Side-chain replacements in a minibinder against a VOC domain protein

Target, a VOC domain-containing protein from the Terrabacteria group (possibly one domain of it): MITAVHTLIYCDDPEAARIFFRDVLGFPHVDTGGGWLIFKTGPSEMGAHPNAWEHEGTAGRTDQKFDVSFMCDDLESTMRELSARGAEFAGAPTDEGWGVTVGLKVPGVGEITLYEPKYPPPALR

Starting binder, 91 residues: SSANLTPEEREEVERLKEEIEEVYDELKARLLALEAEGKLTEDEALALRRKLKEAVYAMYDAEDDIEALRRIIAELEAIYEEALRRVAAKQ

The site was mostly loop. On the target, it included the acidic D73, D74 and D95, the K118-Y119-P120-P121 stretch and R125, along with E76, S77 and R80 on a helix and V100 and E116 on strands. The binder met it with its first two helices. All structures and outcomes here are model predictions, and none was tested experimentally. Each step was made on the best design so far, called the parent.

Step 1. With R50→L/V56→L/Y60→E, the binder was predicted to rank far below the parent. No reliable complex was obtained, so only the old contacts offered clues. The binder's R50 had paired with target D73, its V56 had grazed target K118, and its Y60 had rested on target Y119 and P120. Losing a salt bridge and an aromatic surface together may have been too much, but the replacements could not be judged separately.

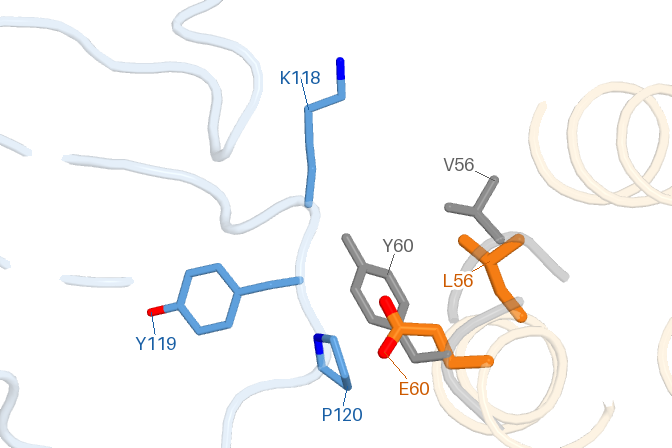
Y60→E and V56→L near target K118, Y119 and P120, with old side chains in gray, new ones in orange and target residues in blue. Dashes in these pictures mark polar contacts in a single prediction; the text follows the consensus of the predictions, so the two can differ.

Step 2. The predicted effect of E35→Y/E42→D/L46→S on binding was strongly unfavorable, and the docking was uncertain. The binder's E35 and E42 had both formed salt bridges with target R80, while its L46 lay against target D74 and S77. Tyrosine removed one charge, aspartate shortened the reach of the other, and serine offered little to pack with. Any of these could have contributed.

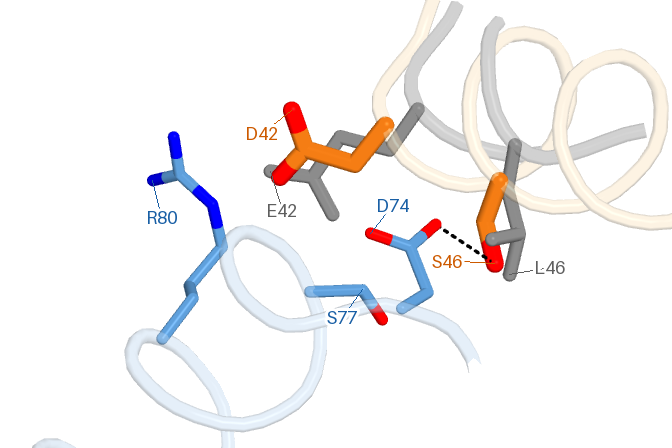
L46→S and E42→D with target D74, S77 and R80.

Step 3. The R49→E variant was predicted to lose much of its affinity, with no dependable binding mode remaining. The binder's R49 had paired with target D74 and leaned on target E76. Reversing its charge put a carboxylate where it would face two others, probably turning attraction into repulsion.

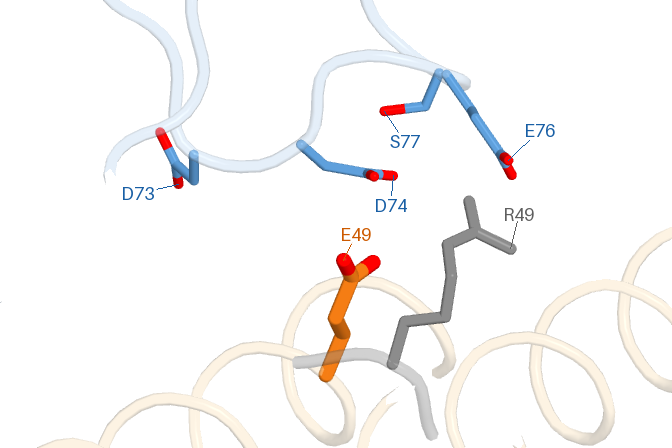
R49→E with target D73, D74, E76 and S77.

Step 4. For K28→F/E35→Y/L46→A, the computed affinity declined sharply, and the binder could not be placed with confidence. The replacements took away the charges that linked binder K28 to target E116 and binder E35 to target R80. They also trimmed the side chain that had covered target D74 and S77. Aromatic rings are poor substitutes for ion pairs, though the share of each change was unknown.

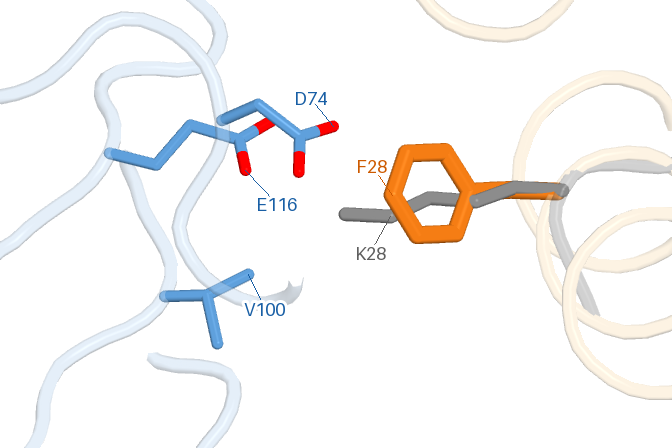
K28→F, with the variant laid onto the parent's pose, near target D74, V100 and E116.

Step 5. With L32→I/R49→A/Y60→F, the binder was expected to grip the target far worse, and no convincing pose emerged. The binder's L32 had touched target E76, and its Y60 had lain on target Y119 and P120. Both received fairly conservative replacements, whereas alanine at 49 abolished the salt bridge to target D74. Given step 3, that was the leading suspect, although it was not isolated.

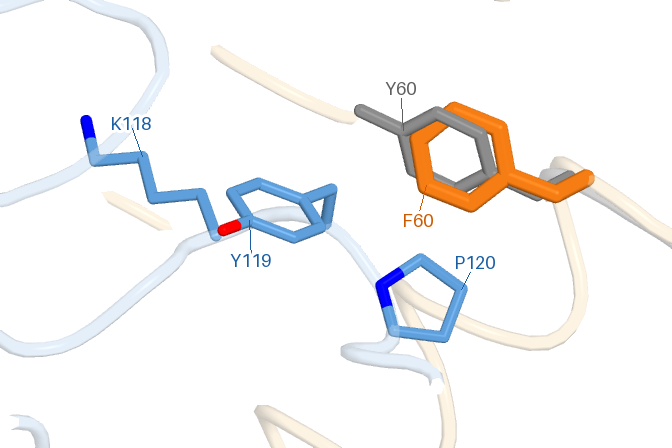
Y60→F, with the variant laid onto the parent's pose, beside target K118, Y119 and P120.

Step 6. With K28→F alone, the binder was predicted to underperform the parent. The lysine had formed a salt bridge with target E116, which the phenylalanine only brushed. This suggested that the position needed charge more than hydrophobic bulk. The drop was smaller than in step 4, so the other replacements there had probably added to the damage.

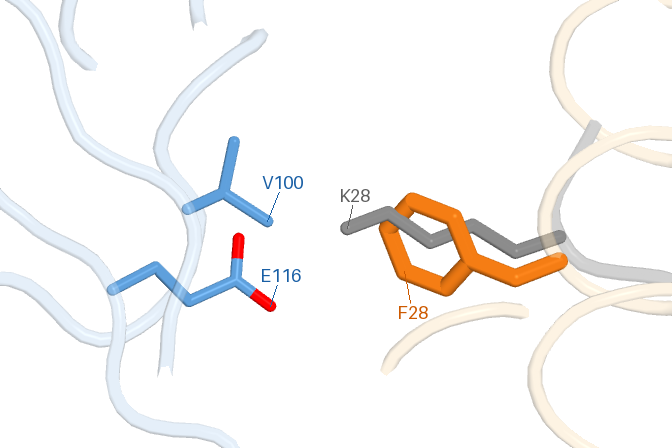
K28→F beside target V100 and E116.

Step 7. With K28→R/L46→V/D61→Y, the binder ranked above the parent in predicted binding, and it became the new parent. Binder R28 kept the bridge to target E116 and also reached target E76, as suits a long side chain with a broad charged tip. Binder V46 still touched target D74 but no longer S77. At binder position 61, a salt bridge with target R125 gave way to a ring packed on target P120. Elsewhere, binder E54 paired with target R125 and binder K53 gained a bridge to target D73. The gain belonged to the set as a whole.

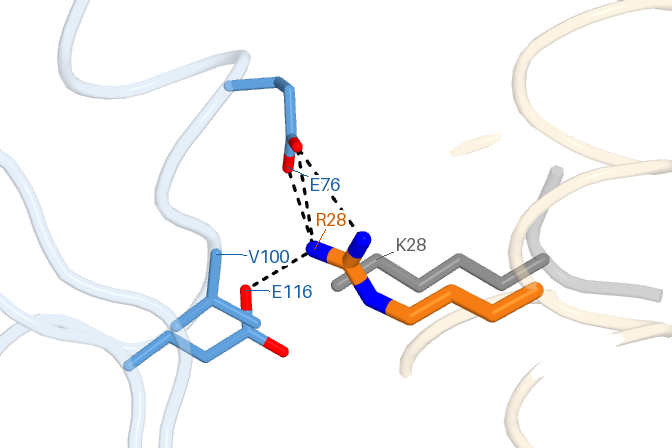
K28→R with target E76, V100 and E116.

Step 8. The predicted effect of V23→L on binding was favorable, and it was carried forward. Neither side chain at this helix 1 position made steady contact with the target, and the bridge from binder E54 to target R125 actually dropped out. The contacts did not explain the gain. Leucine favors helices more than valine does, so a steadier binder fold was one possibility.

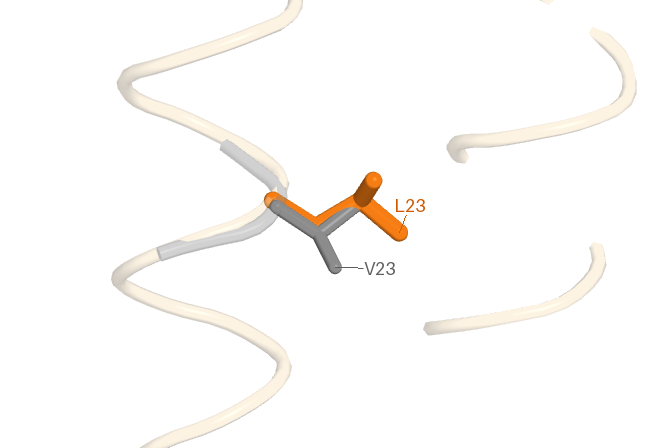
V23→L, with no target residue close enough to be drawn.

Step 9. The L27→F variant was predicted to keep about the same affinity, and the parent was retained. This helix 1 position had no lasting target contact with either side chain. The ring was apparently tolerated but added nothing to the interface.

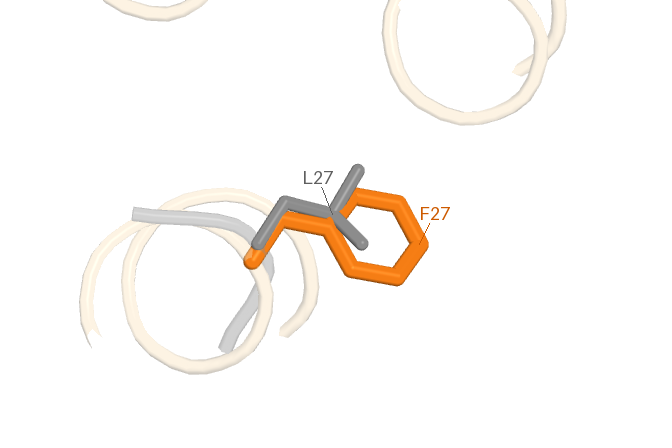
L27→F, with no target residue near enough to show.

Step 10. For R28→H/Y57→E/Y61→Q, the computed affinity fell steeply, leaving no trustworthy model of the complex. Binder Y57 had packed along target K118 through P121 and hydrogen-bonded to the backbone of P117 and Y119. Binder Y61 had, in this parent, packed on target P120 and R125 and hydrogen-bonded to the latter. Prolines make good partners for aromatic rings, and both rings were removed. Histidine, shorter and mostly neutral, was also unlikely to preserve binder R28's bridges to target E76 and E116.

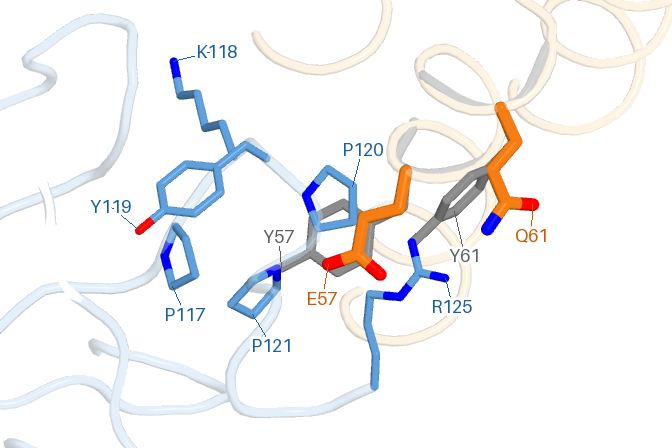
Y57→E and Y61→Q, with the variant laid onto the parent's pose, near target P117 through P121 and R125.

Step 11. With E19→R/V56→F/R86→K, the binder was expected to grip the target better, and this became the parent. Binder F56 packed on target K118, which valine had hardly reached, and binder Y60 gained a hydrogen bond to that lysine's backbone. A ring can lie well along the hydrocarbon part of a lysine. Binder positions 19 and 86 made no steady target contact, so F56 was the most direct explanation, though it was never tried alone.

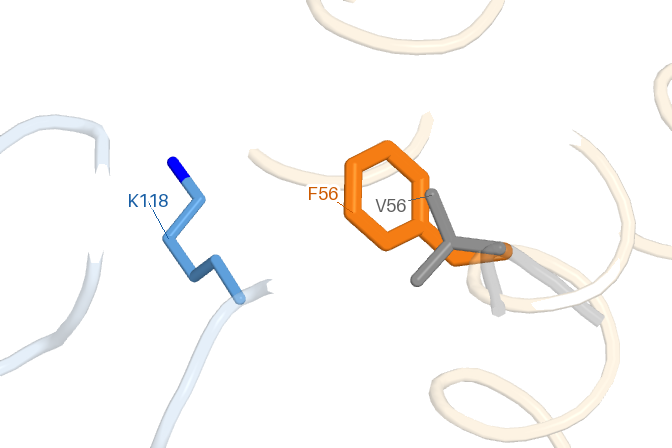
V56→F beside target K118.

Step 12. With R28→I, the binder was predicted to fall short of the parent. The salt bridges to target E76 and E116 both disappeared, and isoleucine found no steady contact in their place. As in step 6, a hydrophobic side chain seemed a poor match for this acidic spot.

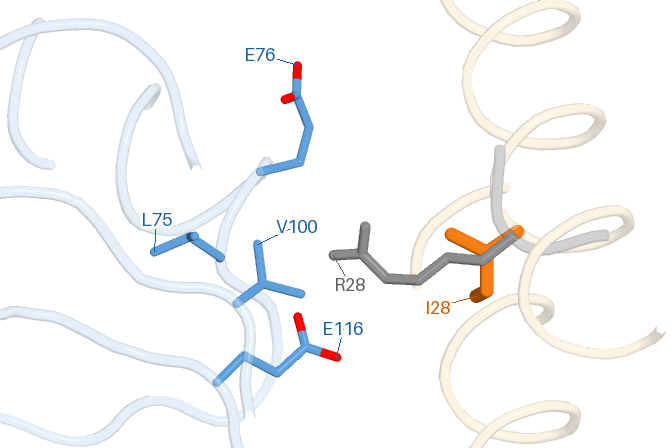
R28→I with target L75, E76, V100 and E116.

Step 13. With Y24→M/E42→I/E54→Q, the binder ranked far below the parent in predicted binding. Binder M24 lost the tyrosine's packing on target K118, and binder I42 touched target R80 without any charge pairing. Binder Q54 gave up the bridge to target R125, which had returned in this parent. The losses spread, as binder R28 let go of target E76, binder F56 stopped packing on target K118, and binder K53 no longer packed on target E116. This suggested a wider loosening of the fit.

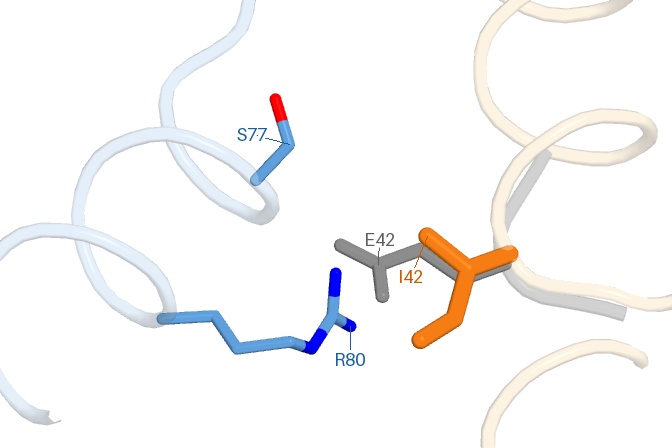
E42→I beside target S77 and R80.

Step 14. The predicted effect of Y24→N/E42→S/Y57→K on binding was strongly unfavorable. Binder N24 made no steady contact, and binder S42 scarcely reached target R80. Binder K57 still lay on target Y119 and P120, but lost the tyrosine's backbone hydrogen bonds and its packing on K118 and P121. Among other losses, binder R28 again released target E76, and binder Y60 lost its hydrogen bond to target K118. The missing rings plausibly mattered, although neither was tested separately.

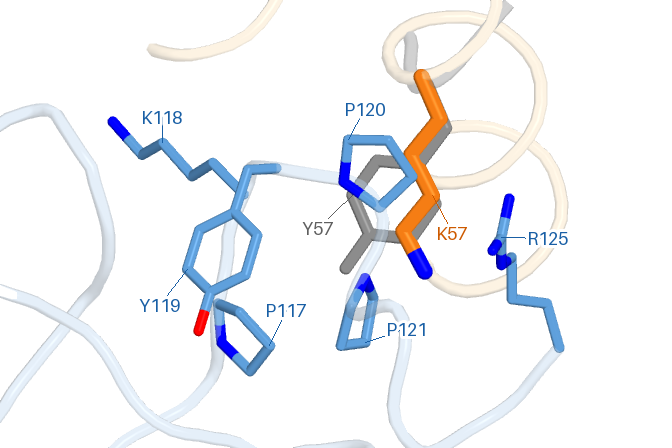
Y57→K with target P117 through P121 and R125.

Step 15. The E42→Q variant was predicted to retain roughly the parent's affinity and was not adopted. Glutamine kept the packing on target R80 and exchanged the salt bridge for a hydrogen bond. A polar group with the same reach was apparently enough, so charge alone at this position was unlikely to explain steps 13 and 14.

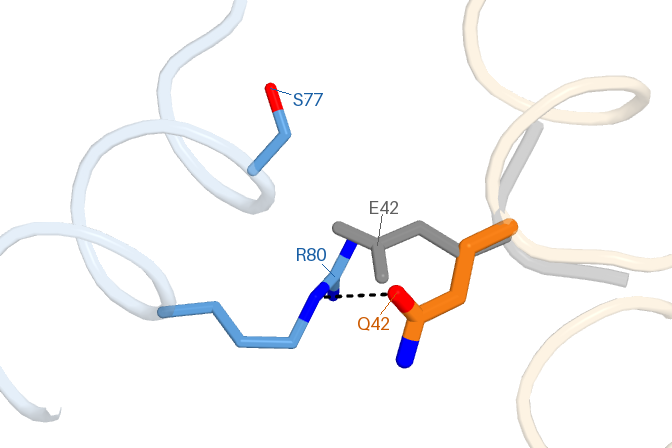
E42→Q beside target S77 and R80.

Step 16. For E42→F/E54→M/Y61→F, the computed affinity declined. Binder F42 packed on target S77 and R80, but neither it nor binder E35 now formed a salt bridge with R80. Binder M54 lost contact with target R125, and binder F61 stayed on target P120 but lacked the hydroxyl to bond to R125. Packing apparently did not make up for the lost polar contacts to these arginines.

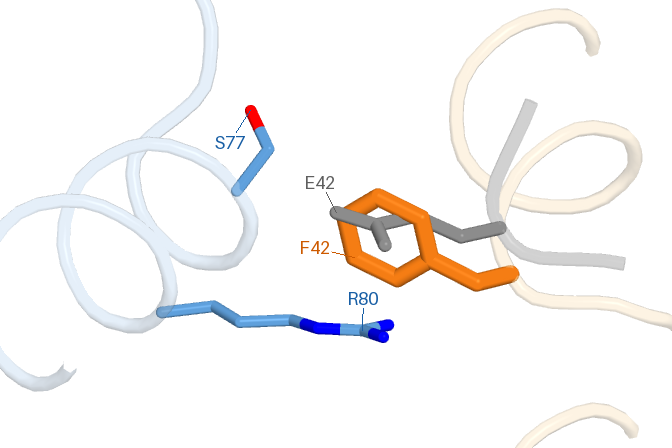
E42→F beside target S77 and R80.

Step 17. With V13→A/V46→I/K53→Y, the binder was expected to grip far worse, and its placement became unreliable. Binder V13 had no steady target contact, and isoleucine was a modest enlargement at 46, next to target D74. Binder K53, however, had bridged target D73 and E116 and hydrogen-bonded to the D73 backbone. A bulky neutral ring between those acids was the likeliest cause, though not a proven one.

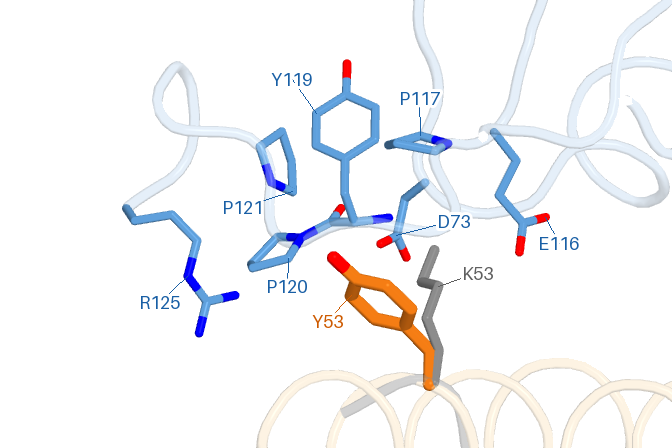
K53→Y, with the variant laid onto the parent's pose, near target D73, E116, P117, Y119, P120, P121 and R125.

Step 18. With L32→F/F56→I/Y61→H, the binder was predicted to underperform the parent by a wide margin. Binder F32 still packed on target E76, but binder I56 only grazed target K118, and binder H61 held neither target P120 nor R125. Binder Y57 also lost its backbone hydrogen bonds, and binder R28 its bridge to target E76. The smaller side chains may have loosened the hold on the loop, while the larger F32 may have disturbed neighboring R28.

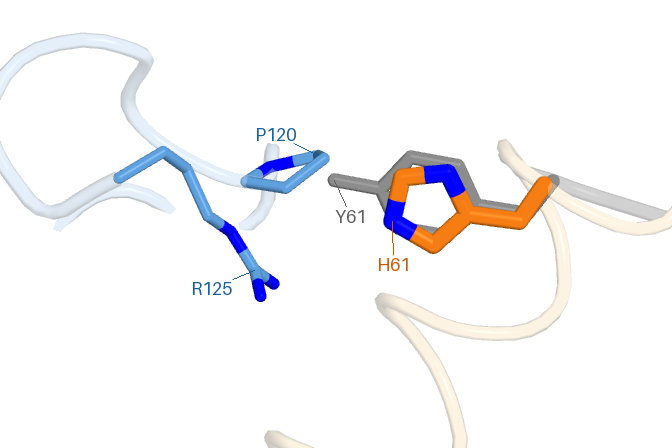
Y61→H with target P120 and R125.

The best design was the one from step 11, carrying E19→R/V23→L/K28→R/L46→V/V56→F/D61→Y/R86→K. It was predicted to bind far better than the starting binder, with a confidently modelled interface.

Final sequence: SSANLTPEEREEVERLKERIEELYDELRARLLALEAEGKLTEDEAVALRRKLKEAFYAMYYAEDDIEALRRIIAELEAIYEEALRKVAAKQ

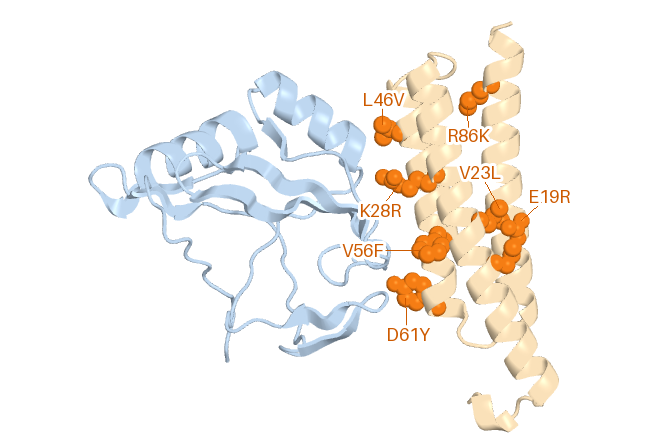
The final complex, with the target in pale blue, the binder in pale orange and the side chains that differ from the start as orange spheres.

For this target, the predictions favored long, positive side chains facing the acidic patch: binder R28 to target E76 and E116, R49 to D74, R50 to D73, and K53 to D73 and E116. The evidence was cleanest at binder positions 28 and 49, where single replacements argued against hydrophobic residues and charge reversal, respectively.

Along the target's P117 to P121 stretch, the predictions favored aromatic rings, with binder Y24 and F56 on target K118 and binder Y57, Y60 and Y61 covering the loop. Those last tyrosines also supplied hydrogen bonds. Variants that put smaller or charged residues at these positions fared badly, though always in combination with other changes.

The target's arginines were best matched by polar partners: binder E35 and either glutamate or glutamine at 42 for R80, and binder E54 and Y61 for R125. Away from the interface, leucine was favored over valine at binder position 23. The main thing to avoid, by these predictions, was trading a well-placed charge or hydrogen bond for hydrophobic bulk.